# Side-chain swaps in a nanobody against a bacteriocin immunity protein

The target is a bacteriocin immunity protein from Lewinellaceae, possibly a single domain of it: MSINEILQAQFLEVVENQLRMDDPAETRLTLERLEQAGYSRQDSKKMISACVAVAIADTLSSNEPFDEARYIKNLNRLPDLPE

The starting nanobody, numbered sequentially along its chain like the target: QVQLQESGGGLVMTGGSLRLSCAVSGRVSSIKFVAWFRQAPGKEREFVSGMSWFLNLIYSADSVKDRFTISRDKTKNTVYLQMNSLKPEDTAVYYCAAAIRLILDPDVLPSEFDYWGQGTQVTVSS

This is the structural model for those sequences.
């Protein structure tokens, strides 16, 4: 398994944890919205995991507190790429 | 300053369960990662389970990942460790720890944590 596949699997597991805990609830709502728009469950989770990757990268690049509002904003932009 | 206070330790029979709690107080807004460590007599402090305060990134030591579950309640500023199917080798002092940095390396080290509780004893008898 490549390093990229390992990281992608880790970010997908974060999505699964968020769904299981329903925290944030916006992750479940986003998954439902994407599926209703015609994306597969697998592709929808992969898109959400890209938002997780951006949030982790931002957190690592700064000493600022976690910006949950930005994470939720990026979820709402899907299928457009997170910023 | 951040203060951590563990509770819920005690004596339990092999196969039993305990739930540990860690109350987090003080300046909690900077906390990004929380974890449980344990230390048995004569051994080094070892990582048990940890999670990011947001996003729900979770790591657990292989020896406990099928039996222990970490969680937290952001509204109560409390971290939990649910310990099931306890074994005598789980006997240790359990410590709650908090970090102001996000931790991505699953080989989680005590040196990465900024705040520590006083510990709570867990004893598993046969």
């Amino acid at each position: 398994m490549s390093i990229n596949e390992i990281l992608q699997a880790q970010f997908l597991e974060v999505v699964e944890n968020q769904l299981r805990m329903d925290d944030p609830a916006e992750t479940r709502l986003t998954l439902e919205r994407l599926e209703q728009a015609g994306y597969s469950r697998q592709d929808s989770k992969k898109m959400i995991s890209a938002c997780v990757a951006v949030a982790i990268a931002d957190t690592l690049s700064s000493n600022e507190p976690f910006d949950e509002a930005r994470y939720i904003k990026n979820l709402n932009r899907l299928p457009d790429l997170p910023e | 300053q951040v203060q951590l206070q563990e509770s819920g330790g005690g004596l339990v029979m092999t196969g039993g369960s305990l739930r540990l709690s860690c109350a987090v107080s003080g300046r909690v807004s900077s906390i990004k990662f929380v974890a449980w460590f344990r230390q048995a007599p004569g051994k080094e402090r070892e990582f048990v389970s940890g999670m990011s305060w947001f996003l729900n990134l979770i790591y657990s030591a292989d020896s406990v990942k099928d039996r222990f579950t970490i969680s937290r309640d952001k509204t109560k500023n409390t971290v939990y460790l649910q310990m099931n199917s306890l074994k005598p080798e789980d006997t240790a002092v359990y410590y709650c720890a908090a970090a102001i940095r996000l931790i991505l390396d699953p080989d989680v080290l005590p040196s990465e944590f900024d705040y520590w509780g006083q510990g709570t004893q867990v004893t598993v008898s046969s």

Every structure and binding outcome here is computed, not measured.

1. Is it bad news to swap L to K at position 57, I to Q at 58 and L to N at 104? Yes, predicted binding falls far below that of the starting design, and the model cannot place this candidate reliably. The binder's L57 in CDR2 rested against target Q10 and V14, and its L104 in CDR3 against target I56 and L60, while position 58 only grazed the target. Polar replacements may cover these largely greasy spots poorly.

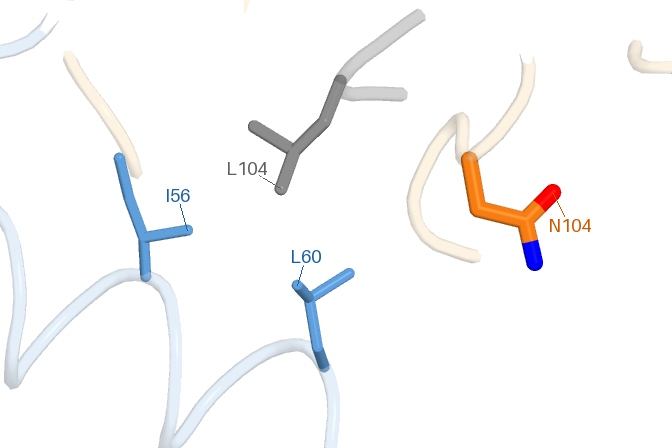
The L to N swap at 104 near target I56 and L60, overlaid on the earlier pose, with the old side chain gray, the new one orange and target residues blue. Only one of the repeated predictions is pictured each time, with dashes for its possible hydrogen bonds; a bond that most other predictions lack is treated as absent in the text.

2. Would K to S at position 32, L to F at 57 and L to Y at 102 be a step backward? Yes, a large one in the prediction, with no dependable pose. The binder's K32 in CDR1 touched target T59 and hydrogen-bonded to the backbone of target E64, a reach that serine probably lacks. The new rings may also fit awkwardly where leucines met target V14, I56 and T59.

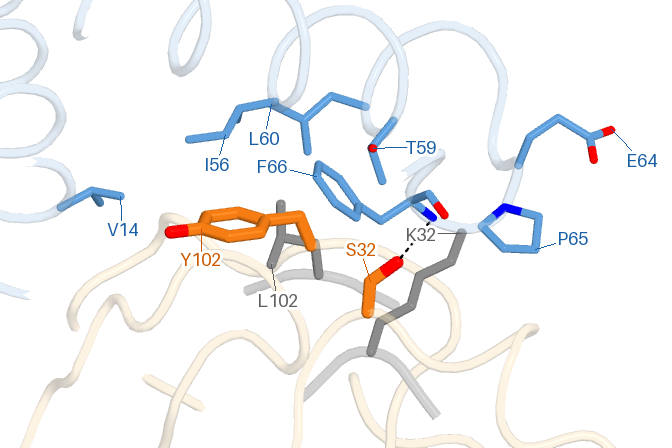
The swaps K to S at 32 and L to Y at 102, with target I56, T59, L60 and E64.

3. Would L to V at position 55, L to Q at 57 and I to L at 58 make the binder better? Probably not; it looks far worse, and its placement is uncertain. The binder's L55 in CDR2 nestled against target A55, F66 and Y71, with a backbone hydrogen bond to target Q18. Valine may be too short for that pocket, though the neighboring swaps could also be responsible.

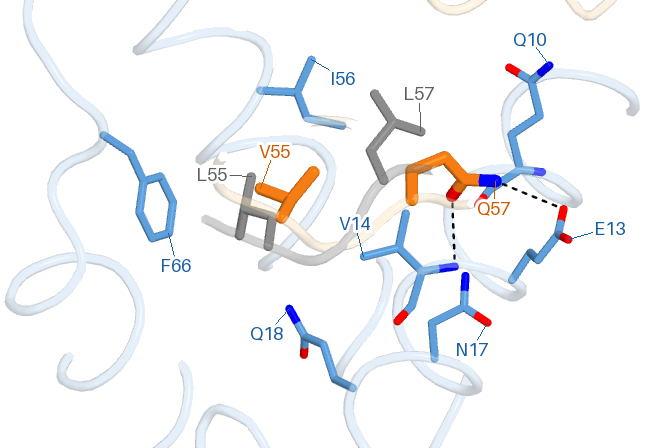
The swaps L to V at 55 and L to Q at 57, with target V14, Q18 and F66.

4. Does it hurt to swap L to R at position 55, N to Y at 56 and L to W at 102? Yes, badly, according to the model, which finds no convincing pose. The binder's N56 lay against target N17 and M21 and hydrogen-bonded to the backbone of target D23. All three replacements are bulkier, and arginine brings charge to a hydrophobic pocket, so both crowding and mismatched chemistry are plausible.

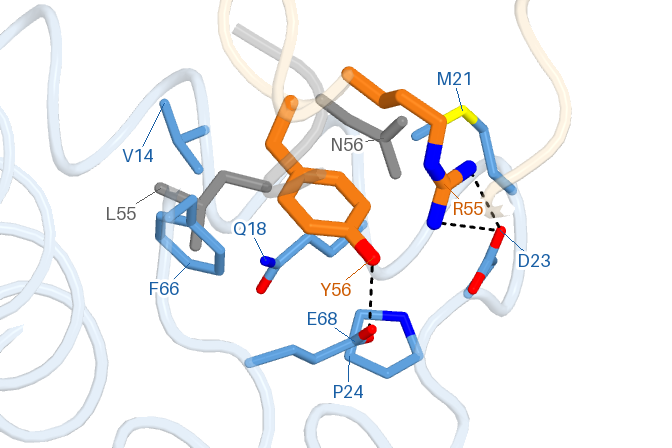
The swaps N to Y at 56 and L to R at 55, with target Q18, M21, D23 and F66.

5. Do we lose ground with N to D at position 56, Y to K at 59 and L to Y at 104? Yes, predicted binding is much worse. The binder's D56 keeps its backbone hydrogen bond to target N17, but loses the bond to target D23 and puts a negative charge beside that acid. Binder position 59 gives up its hydrogen bond to target Q10, while Y104 gains one. Charge repulsion is a likely contributor, although it is not tested alone.

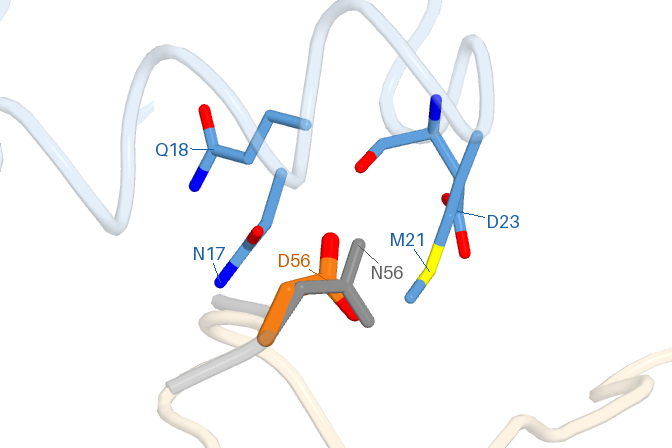
The N to D swap at 56, with target N17, Q18, M21 and D23.

6. Might L to M at position 57, Y to H at 59 and L to S at 104 improve the binder? Probably, yes: predicted binding improves, and this candidate becomes the best design so far. The binder's M57 stays against target V14, but neither it nor H59 holds on to target Q10. Binder S104 leaves target I56 and only brushes L60, which binder L102 now reaches. These mostly reduced contacts do not explain the gain, but they suggest the old ones were dispensable.

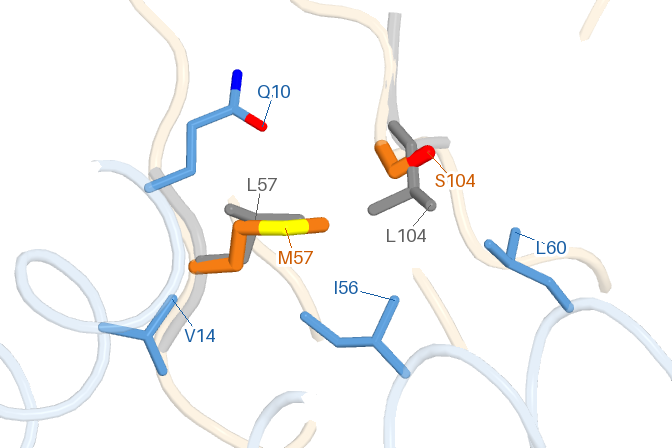
The swaps L to M at 57 and L to S at 104, with target Q10, V14, I56 and L60.

7. Is it bad news to give this new design K to Y at position 32, S to L at 104 and L to E at 109? Yes, the predicted loss is large. The binder's Y32 keeps lysine's contacts with target T59 and E64, but loses target P65 and the hydrogen bond to the S62 backbone. Binder L104 regains target I56 as L102 lets go of target L60, and position 109 makes no lasting contact either way. The looser hold at 32 may contribute.

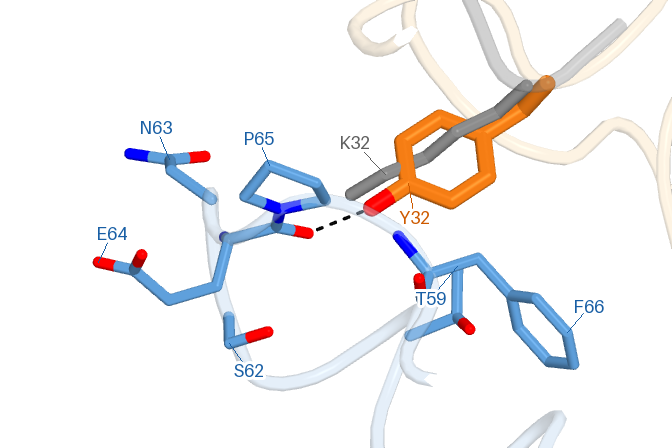
The K to Y swap at 32, with target T59, S62, E64 and P65.

8. Would N to S at position 56, L to T at 102 and S to Y at 104 set the binder back? Yes, far back in the prediction, with no trustworthy pose. Serine may be too short to span target N17, M21 and D23 as asparagine did. Threonine offers less greasy surface than leucine to target I56, T59 and L60, and tyrosine adds bulk where serine hardly touched.

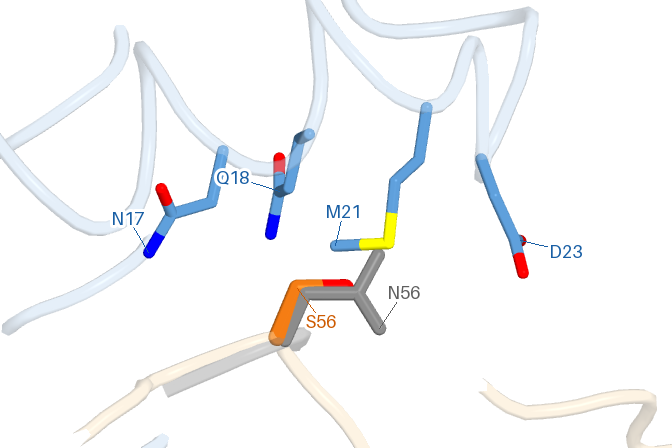
The N to S swap at 56, with target N17, Q18, M21 and D23.

9. Would S to D at position 29, K to Y at 32 and M to K at 57 help? Probably not; the candidate looks far worse and cannot be placed with confidence. The binder's S29 only skimmed target P65, but its M57 covered target V14, a hydrophobic partner less suited to lysine. The swaps at 29 and 32 also make CDR1 more negative near target E64, which could add to the loss.

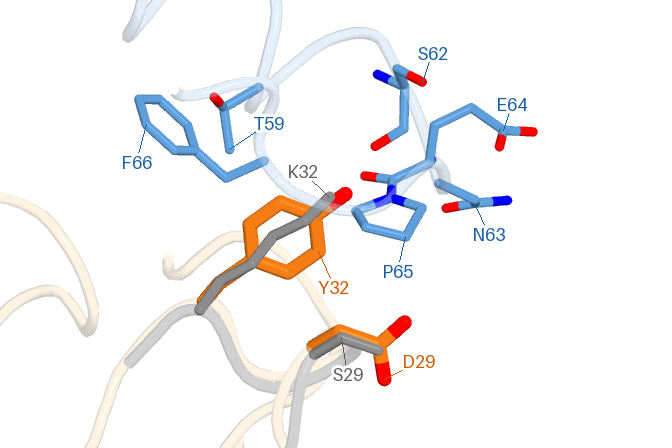
The swaps K to Y at 32 and S to D at 29 near target T59, E64 and P65, overlaid on the earlier pose.

10. Is there harm in L to M at position 55, I to P at 58 and P to G at 106? Yes, predicted binding drops sharply, and the pose is unresolved. Methionine keeps the greasy character that leucine offered target A55, F66 and Y71, though not its branched shape. Binder positions 58 and 106 made only glancing contact, but adding one proline and removing another could reshape both loops.

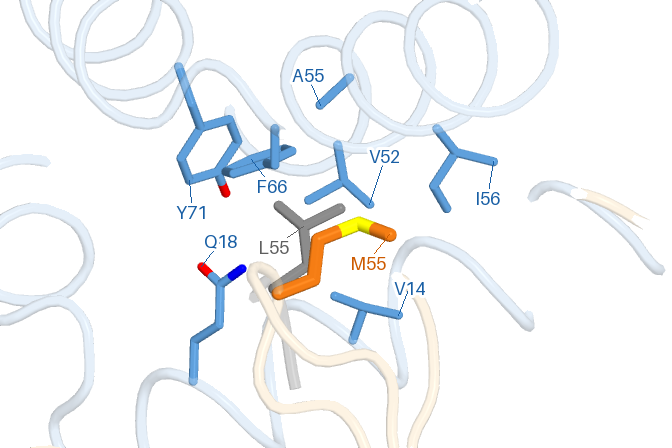
The L to M swap at 55 near target A55, F66 and Y71, overlaid on the earlier pose.

11. Are K to R at position 32, L to T at 55 and N to G at 56 a step backward? Yes, the model rates them far worse and settles on no clear pose. Arginine preserves the charge at 32, but threonine is small and polar for the pocket leucine occupied. Glycine removes the side chain that lay against target N17 and M21, and may loosen CDR2.

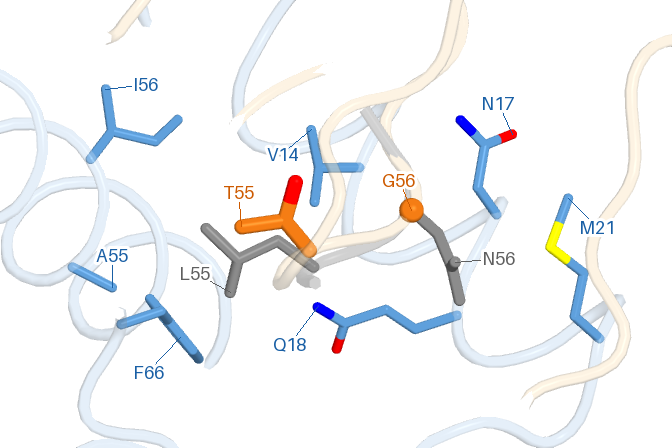
The swaps L to T at 55 and N to G at 56 near target N17, M21, A55 and F66, overlaid on the earlier pose.

12. Could S to L at position 29, L to V at 55 and I to H at 58 make a better binder? Probably not; it looks much worse, with no reliable placement. Binder positions 29 and 58 had only faint contacts to lose. Valine at 55 was also in candidate 3, which strengthens the suspicion that it underfills the space by target F66 and Y71.

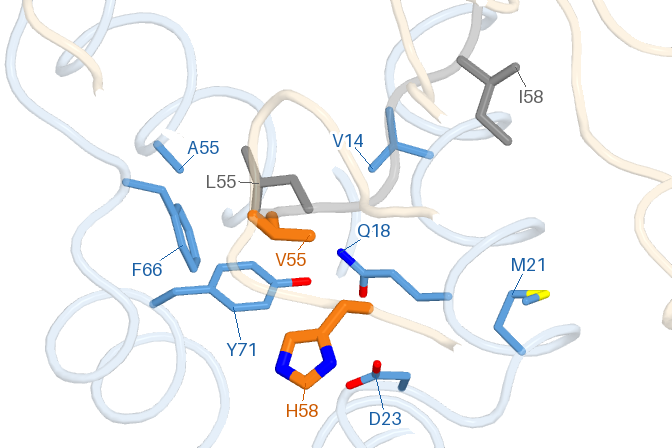
The swaps L to V at 55 and I to H at 58, with target M21, A55, F66 and Y71.

13. Is it bad news to swap K to R at position 32, L to Y at 55 and S to Y at 104? Yes, predicted binding is far poorer, and the pose is in doubt. Tyrosine may be too large for leucine's place among target A55, F66 and Y71. Smaller residues have fared badly too, hinting at a need for a close fit, though the other swaps cloud the picture.

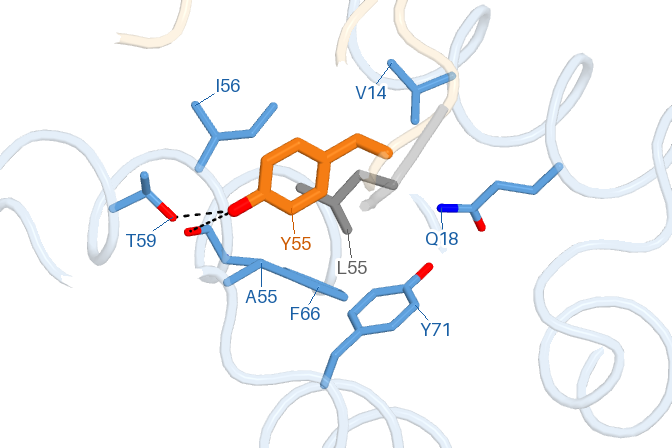
The L to Y swap at 55, with target Q18, A55, F66 and Y71.

14. Would S to Y at position 29, N to G at 56 and P to E at 106 cost ground? Yes, a great deal in the prediction, which yields no firm pose. The binder's S29 and P106 merely brushed target P65 and Q10. Losing asparagine's hold on target N17, M21 and D23 is the most obvious suspect, although replacing the proline could also unsettle CDR3.

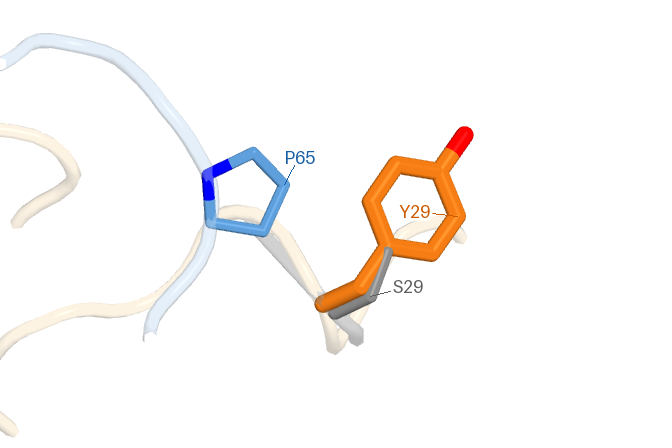
The S to Y swap at 29 near target P65, overlaid on the earlier pose.

15. Would M to F at position 51, I to L at 58 and L to A at 102 improve matters? Probably not; this looks far worse, and the model is unsure where it sits. The binder's M51 in CDR2 leaned on target M21, where a rigid ring may fit less easily. Alanine gives up most of the side chain that met target I56, T59 and L60, but its share of the loss is unknown.

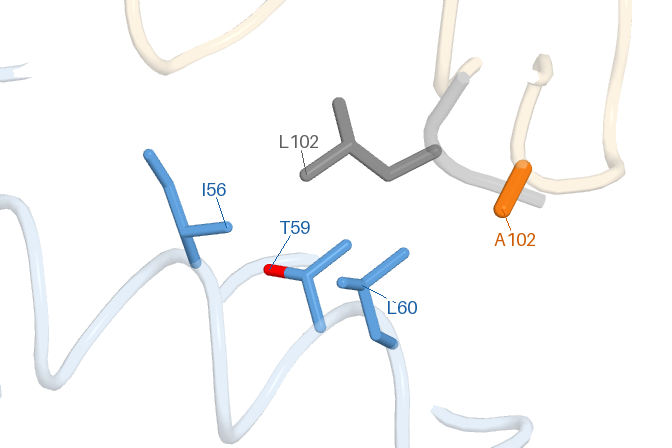
The L to A swap at 102, with target I56, T59 and L60.

16. Does the binder suffer from S to F at position 29, F to E at 54 and L to V at 102? Yes, heavily in the prediction, and no credible pose emerges. The binder's F54 in CDR2 lay against target F66. Glutamate replaces that aromatic contact with a negative charge near target E68, a plausible mismatch, while the other swaps add bulk by target P65 and trim it by target I56.

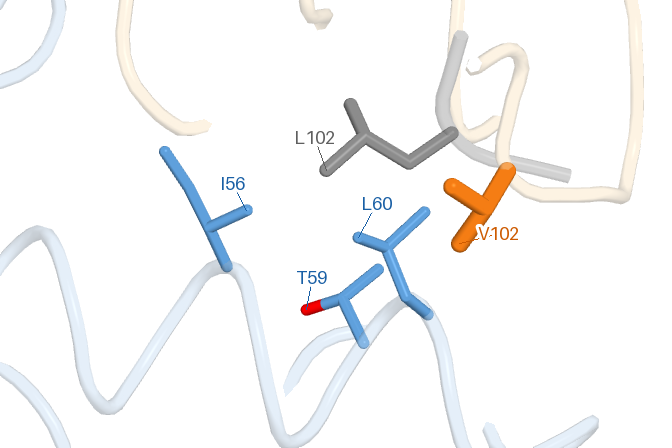
The L to V swap at 102 near target I56, T59 and L60, overlaid on the earlier pose.

17. Would S to Q at position 29, N to K at 56 and L to H at 102 be a step backward? No, they are a predicted step forward, and this becomes the best design so far. The binder's K56 keeps the backbone hydrogen bond to target N17, lies along N17, Q18 and M21, and forms a salt bridge with target D23. The pose shifts: binder F54 gains target P24 and Y71, and binder M57 gains target I56. Meanwhile, binder Q29 has no lasting contact, H102 only grazes target T59, and K32 loses target T59, S62 and E64. The salt bridge is an appealing explanation, given how aspartate fared in candidate 5, but the three swaps share the credit.

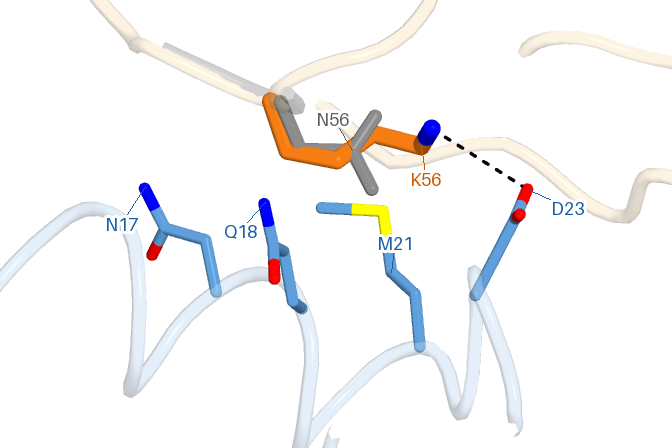
The N to K swap at 56, with target N17, Q18, M21 and D23.

18. Would F to V at position 54, L to S at 55 and K to L at 56 make this design better still? Probably not; it looks far worse, without a dependable pose. The binder's F54 touched target P24, F66, E68, Y71 and I72, a spread that valine is unlikely to cover. Serine removes leucine's hydrophobic bulk next door, and leucine at 56 cannot form a salt bridge with target D23.

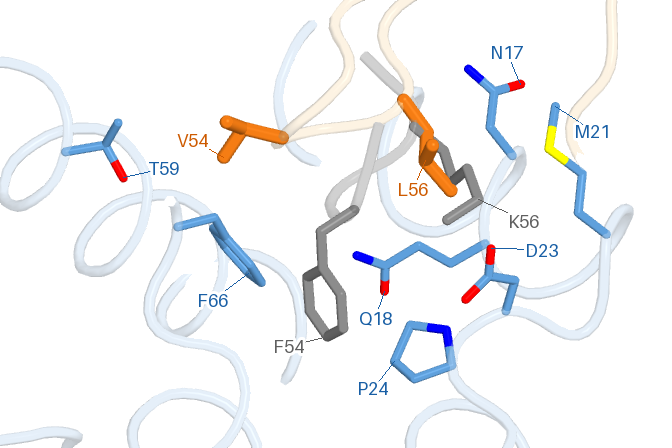
The swaps F to V at 54 and K to L at 56, with target M21, D23, P24 and F66.

19. Is it bad news to swap F to E at position 54, L to H at 55 and I to M at 58? Yes, predicted binding is much weaker, and the placement is unreliable. Charged and polar groups replace the two greasy side chains that met target F66 and Y71, which probably suits that surface poorly. The swap at 58 also alters a residue that now rests on target N17.

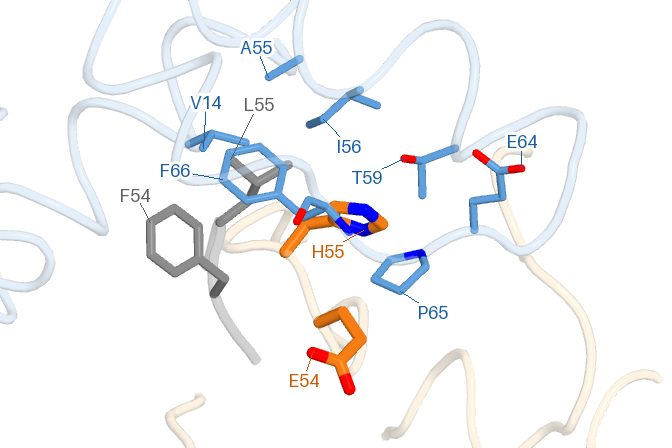
The swaps L to H at 55 and F to E at 54, with target A55, I56 and F66.

The best design overall is candidate 17, which carries the swaps from candidate 6 along with its own. It has a confidently modelled interface and is predicted to bind better than the start: QVQLQESGGGLVMTGGSLRLSCAVSGRVQSIKFVAWFRQAPGKEREFVSGMSWFLKMIHSADSVKDRFTISRDKTKNTVYLQMNSLKPEDTAVYYCAAAIRHISDPDVLPSEFDYWGQGTQVTVSS

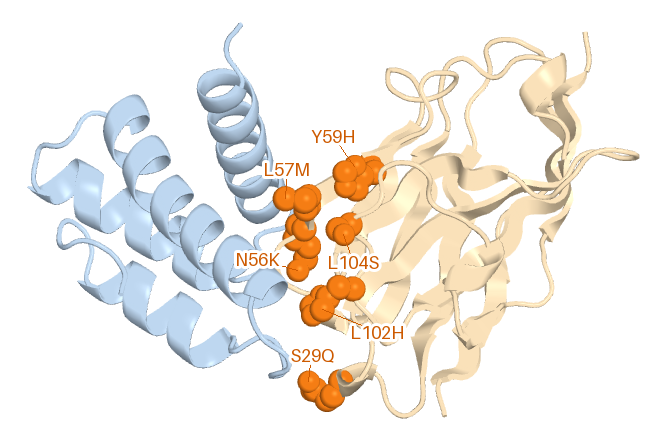
The whole final complex, with the target pale blue, the binder pale orange and the side chains that differ from the start as orange spheres.

The predictions favor a binder that holds this target mainly through CDR2. They favor an aromatic residue at binder position 54 and leucine at 55, against the hydrophobic patch around target F66 and Y71, with the backbone at 55 bonded to target Q18. At 56 they favor a long, positive side chain that runs past target M21 to D23, an acid also met by the binder's framework residues R72 and K74. Flexible, greasy methionines suit 51 and 57, the first against target M21 and the second against target V14 and I56, while isoleucine at 58 covers target N17. Close contact from CDR1 and CDR3 appears less necessary.

The predictions argue against a negative charge near target D23, against small or polar residues at binder positions 54 and 55, and against trimming 56 to serine or glycine. Every candidate that replaces the binder's L55 or I58 is predicted to be far worse. Since all swaps came in threes, these preferences are inferences from combinations, and no single swap has been isolated.